The target is a thioesterase domain-containing protein from Gammaproteobacteria.

Target sequence: MTESTNLPFRFRFRVRYGECDAQSVVFNARYADYVDISVNEYIRVLFGDYQNLLNQDLDIQVVSLTVNYRAPARFDDVLEARIRAGRIGNTSFTVHLEFYRYGDGLLVAGADITYVLIQPSTMTKTPVPDAIRKTLEEGAPGVLLSHAGEQVQDR

The starting design is a minibinder of 89 residues: MNYHEPESYYSEEERPYVRELVRLIKQGEPVWQKIVDFLLSDDQGKNMEQFQKNVKEMRAIVKKLNAAEAEFQEKFGRESGVVAPFKFR

The site includes the target's loop residues Asp21 and Phe27, a helical stretch from Ala29 to Asp36, and strands at Asp59 to Val63 and Met123 to Lys125. All structures and binding effects here are computed predictions, not experimental measurements.

## Mutant 1

The binder's loop residue Glu5 rests on target Phe27, close to Asp21. What verdict would you give Glu5Pro?

Prediction: Favourable; modelled binding goes up, and the mutation is carried forward. Pro5 keeps the Phe27 contact, and probably helps by removing a negative charge beside Asp21.

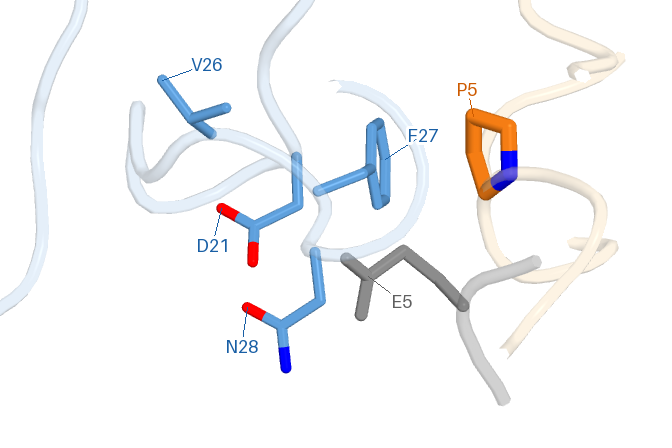
Glu5Pro near target Asp21 and Phe27, with the old side chain gray, the new one orange and target residues blue. Here and below, any dashes link polar atoms that lie close in one sampled model; the text counts only contacts that most of the models share.

## Mutant 2

Gly81, in a binder loop, only grazes target Arg30. Is Gly81Trp a better, worse or equivalent binder?

Prediction: A worse binder in the model, so glycine stays. Trp81 lies against target Gly18 and hydrogen-bonds to its backbone. These added contacts do not explain the decline; the loop may need glycine's flexibility.

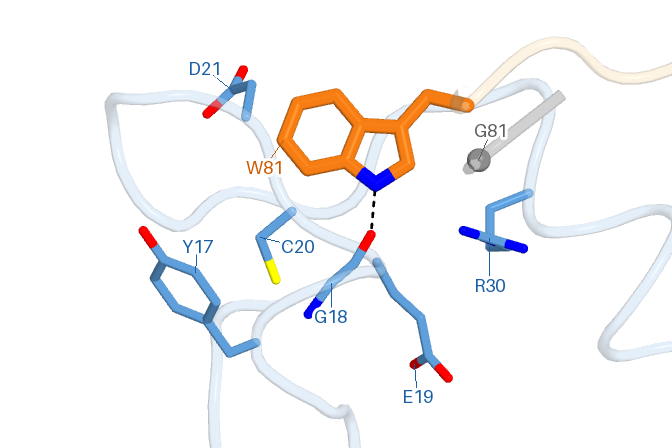
Gly81Trp beside target Gly18 and Arg30.

## Mutant 3

Gln44, in the binder's second helix, leans on target Lys125. What would you expect Gln44Ile to do to binding?

Prediction: Probably weaken it, and the mutation is dropped. Ile44 makes no lasting target contact. A branched hydrophobic side chain may suit this helical position less than a long polar one.

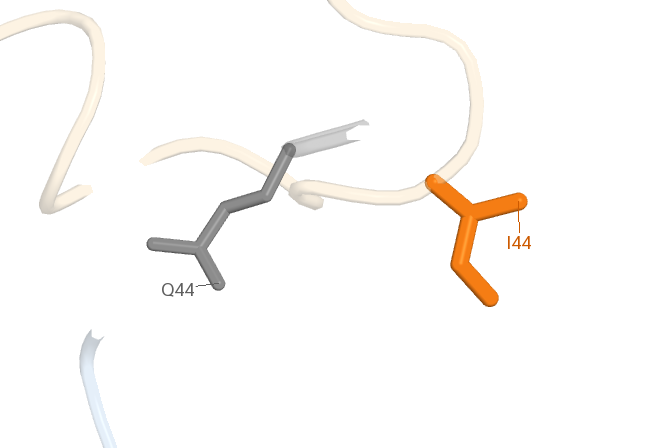
Gln44Ile, with the old binder overlaid on the new pose and no target residue near enough to draw.

## Mutant 4

Phe88, in the binder's tail, sits against target Met123. What is your verdict on Phe88Gln?

Prediction: Unfavourable; computed binding goes down, and Phe88 stays. Gln88 touches target Ala32 instead. Binder Gln44 gains a hydrogen bond to the backbone of target Lys125, but binder Met48, Gln52 and Val83 lose contacts with target Thr124, Thr122 and Asp33, respectively. The aromatic ring against methionine likely helps seat the wider interface.

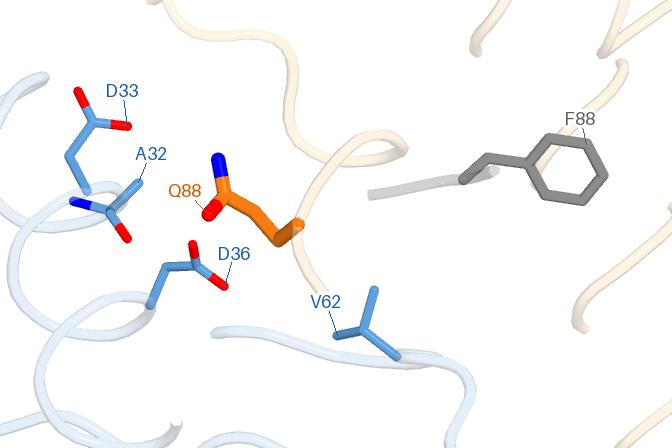
Phe88Gln near target Ala32, Asp33 and Val62, with the old binder overlaid on the new pose.

## Mutant 5

Phe51, in the binder's second helix, also touches target Met123. Evaluate Phe51His: better, worse or equivalent?

Prediction: A better binder as modelled, and the new running best. His51 hydrogen-bonds to the Met123 backbone, while binder Leu39 gains contacts with target Ile118, Met123 and Thr124. A smaller, more polar residue may let the binder settle against this strand.

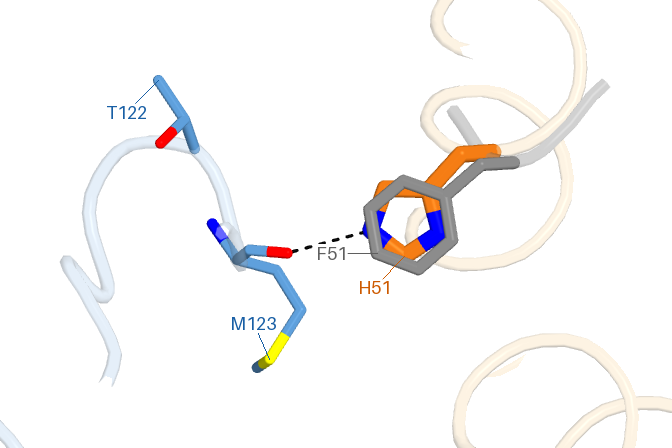
Phe51His beside target Thr122 and Met123.

## Mutant 6

Binder Gln44 and Gln52 hydrogen-bond to the target backbone at Lys125 and Thr122, and the binder's loop residue Val83 covers target Ala29 and Asp33. What might Gln44Asp/Gln52Ser/Val83Pro do to binding?

Prediction: Probably weaken it, so none is kept. Both hydrogen bonds disappear, and Pro83 only brushes Ala29. Binder Arg89 loses its hydrogen bonds to target Tyr50 and Gln61, despite some new packing elsewhere. Reduced reach is a plausible cause, but no single mutation can be blamed.

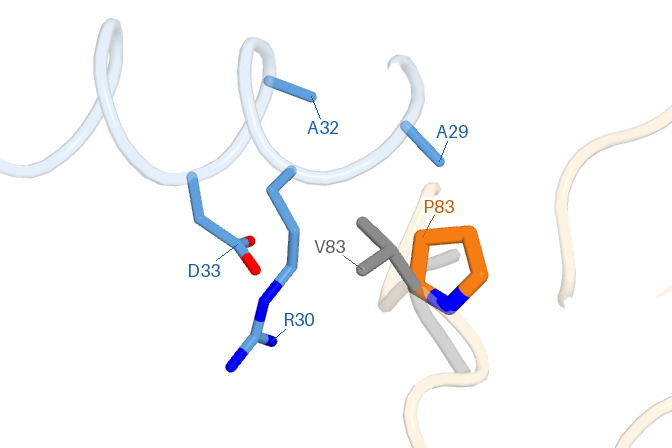
Val83Pro near target Ala29 and Asp33.

## Mutant 7

Binder Gln44 and Val83 start with those same contacts, while binder Lys87 touches target Ala32 and forms a salt bridge with Asp33. How would you judge Gln44Pro/Val83Leu/Lys87Arg?

Prediction: Unfavourable; expected binding falls, and the running best stands. Arg87 keeps the salt bridge and Leu83 adds target Arg30, but Pro44 leaves the target and binder Arg89 loses its backbone hydrogen bond to target Gln61. Proline may disturb the helix, although its effect is not isolated.

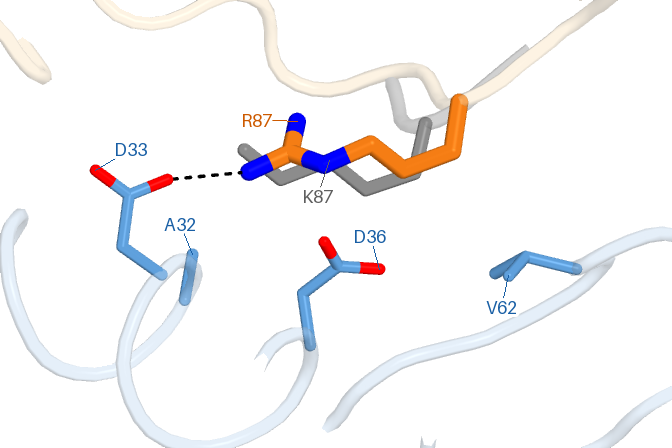
Lys87Arg near target Ala32, Asp33 and Asp36.

## Mutant 8

Binder His51 hydrogen-bonds to the backbone of target Met123. Is His51Ser better, worse or equivalent?

Prediction: About equivalent, so histidine stays. Ser51 has no persistent target contact, and other binder residues both gain and lose interactions. The hydrogen bond therefore looks dispensable, and the earlier gain may owe more to replacing phenylalanine with something smaller and polar.

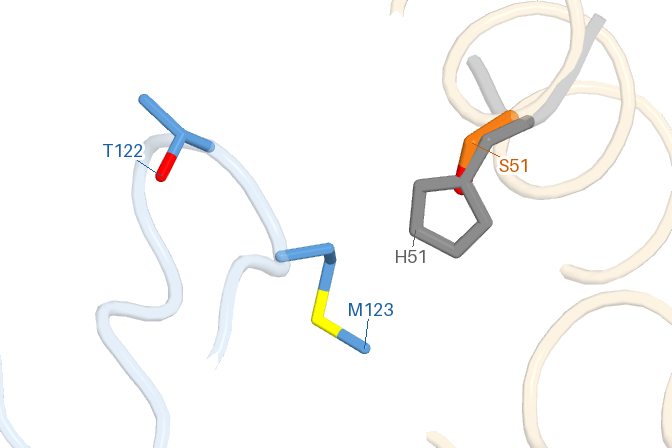
His51Ser beside target Thr122 and Met123.

## Mutant 9

Binder Pro5 touches target Phe27, binder Trp32 skims target Gln61 and Val62, and binder Val83 covers target Ala29 and Asp33. How should Pro5Gln/Trp32Phe/Val83Ile affect binding?

Prediction: Probably strengthen it, and all three enter the running best. Gln5 reaches target Asp21 as well as Phe27, while Phe32 and Ile83 keep their predecessors' partners. A neutral amide beside aspartate, or fuller packing by isoleucine, could help, but the credit cannot be divided.

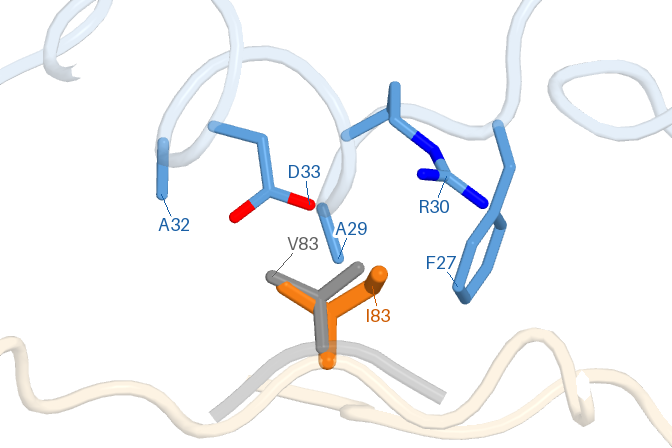
Val83Ile near target Phe27, Ala29 and Asp33.

## Mutant 10

Binder Gln44 lies against target Lys125. What verdict does Gln44Glu deserve?

Prediction: Neutral; modelled binding is about flat, and Gln44 is retained. Glu44 makes no stable contact, despite a charge opposite to lysine's. Isoleucine also lost this contact and fared worse, suggesting that polarity or helix compatibility matters more than touching Lys125.

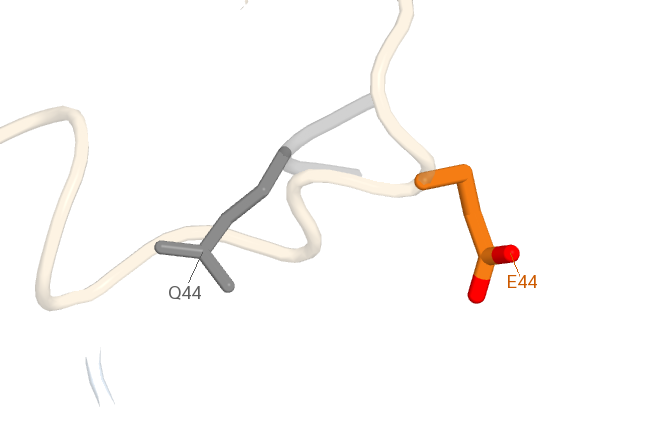
Gln44Glu, with the old binder overlaid on the new pose and no target residue within drawing range.

## Mutant 11

Met48, in the binder's second helix, rests on target Thr124. Evaluate Met48Arg: better, worse or equivalent?

Prediction: Roughly equivalent, and it is not adopted. Arg48 merely brushes target Thr122, so the methionine contact seems to contribute little.

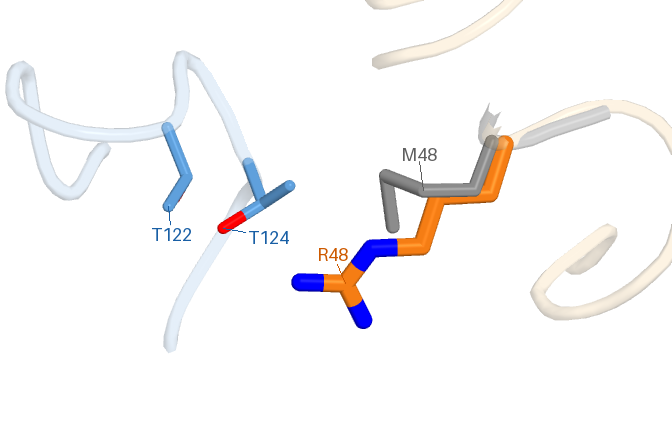
Met48Arg beside target Thr122 and Thr124.

## Mutant 12

In the binder's first helix, Phe32 skims target Gln61 and Val62, and Leu39 nestles among target Gln61, Ile118, Met123 and Thr124. The backbones of binder Leu39 and Ser41 hydrogen-bond to target Lys125. What would Phe32Asn/Leu39His/Ser41Trp do to binding?

Prediction: Probably weaken it greatly, and the set is discarded. The binder adopts a different pose: His39 meets target Arg44, Val45 and Leu145, Asn32 hydrogen-bonds to the backbone of target Leu144, and Trp41 finds no regular partner. Losing the leucine anchor is a likely contributor, though three residues change together.

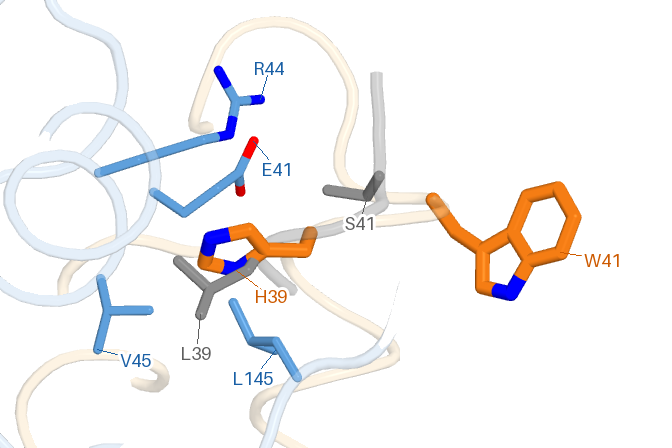
Leu39His and Ser41Trp with target Arg44, Val45 and Leu145, the old binder overlaid on the new pose.

## Mutant 13

The binder's loop residue Asn2 lightly touches target Phe27 and Ala29. What is your verdict on Asn2Thr?

Prediction: Neutral; computed binding hardly moves, and Asn2 stays. Thr2 is just as peripheral, which probably explains the tolerance, although binder Ile83 gains contact with target Arg30.

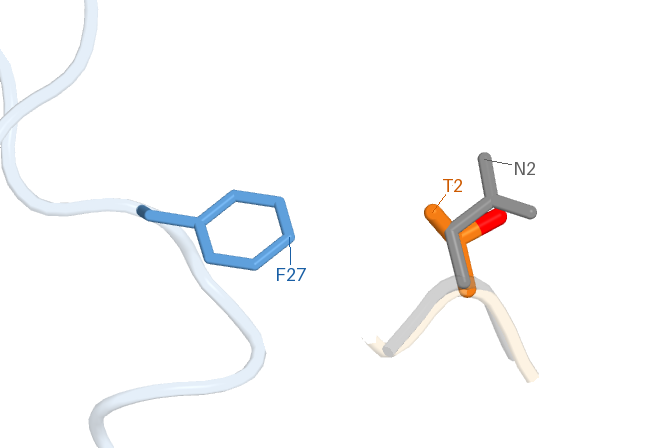
Asn2Thr near target Phe27.

## Mutant 14

Tyr9, in a binder loop, grazes target Gly18 and Cys20. Is Tyr9Asn better, worse or equivalent?

Prediction: About equivalent, leaving the running best unchanged. Asn9 only skims target Ala22, and the ring apparently adds little here.

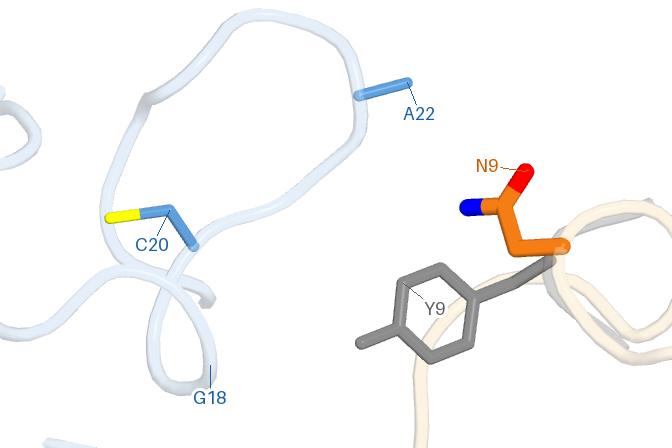
Tyr9Asn near target Gly18, Cys20 and Ala22.

## Mutant 15

Binder Tyr9 grazes target Gly18 and Cys20, binder Val36 rests on target Val63, and binder Leu39 spans target Gln61, Ile118, Met123 and Thr124. What do you expect Tyr9Trp/Val36Phe/Leu39Thr to do to binding?

Prediction: Probably weaken it greatly, so none is carried forward. Trp9 disengages and Phe36 scarcely reaches Val63. Thr39 keeps Met123 and Thr124 and hydrogen-bonds to the Met123 backbone, but loses target Gln61, Ile118 and Lys125, while contacts elsewhere rearrange. Both large declines involve replacing Leu39, which suggests a central role without isolating it.

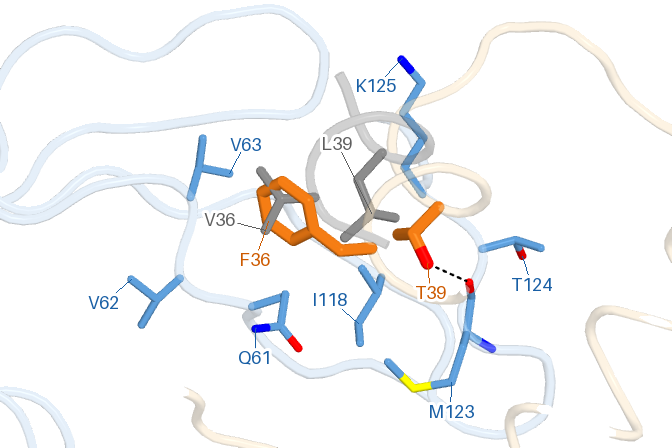
Leu39Thr and Val36Phe among target Gln61, Val63, Ile118 and Met123.

## Mutant 16

Arg59, in the binder's second helix, hydrogen-bonds to the backbone of target Pro120. How would you judge Arg59Met?

Prediction: Neutral; expected binding is about level, and Arg59 stays. Met59 has no lasting target contact, and binder Lys87 switches its salt bridge from target Asp33 to Asp36. The Pro120 hydrogen bond appears optional.

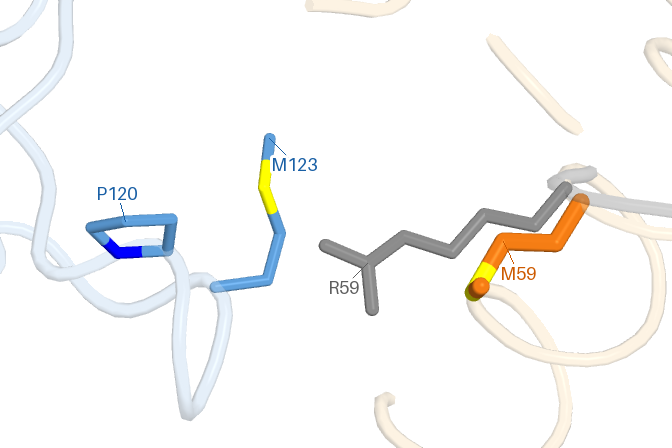
Arg59Met near target Pro120 and Met123.

## What the predictions favour

The overall best is mutant 9, which differs from the start by Glu5Gln/Trp32Phe/Phe51His/Val83Ile. It is predicted to bind far better than the start, with a confidently modelled interface.

Final sequence: MNYHQPESYYSEEERPYVRELVRLIKQGEPVFQKIVDFLLSDDQGKNMEQHQKNVKEMRAIVKKLNAAEAEFQEKFGRESGVIAPFKFR

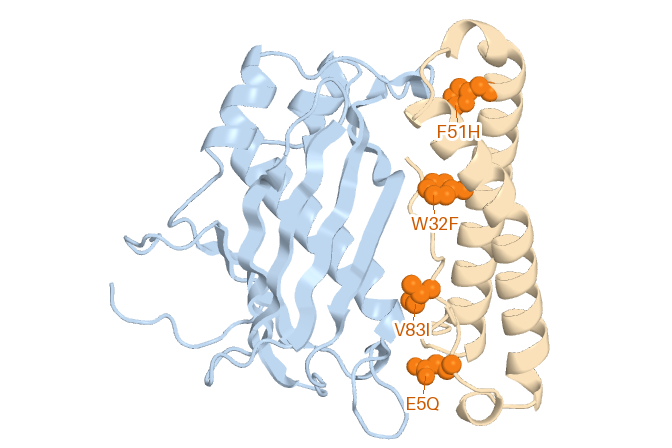
The final complex, with the target pale blue, the binder pale orange and side chains that differ from the start as orange spheres.

The predictions favour hydrophobic binder side chains against the target's strands: Leu39 between target Gln61, Ile118 and Met123, and an aromatic Phe88 on Met123. In the best design, binder Val36 and Leu40 also cover target Val63, and the binder backbone at positions 39 and 41 hydrogen-bonds to target Lys125. Along the target helix, binder Ile83 supplies packing, while binder Glu79 and Lys87 pair with the opposite charges of target Arg30 and Asp33.

Around this core, the model prefers an uncharged residue at binder position 5, a long polar one at 44, a polar one smaller than phenylalanine at 51, and glycine over tryptophan at 81. Binder positions 2, 9, 48 and 59 tolerate the single mutations tried. The predictions argue against placing an acid beside target Asp21, putting isoleucine at binder position 44, trading binder Phe88 for glutamine and, on the evidence of combined mutations only, making binder Leu39 polar.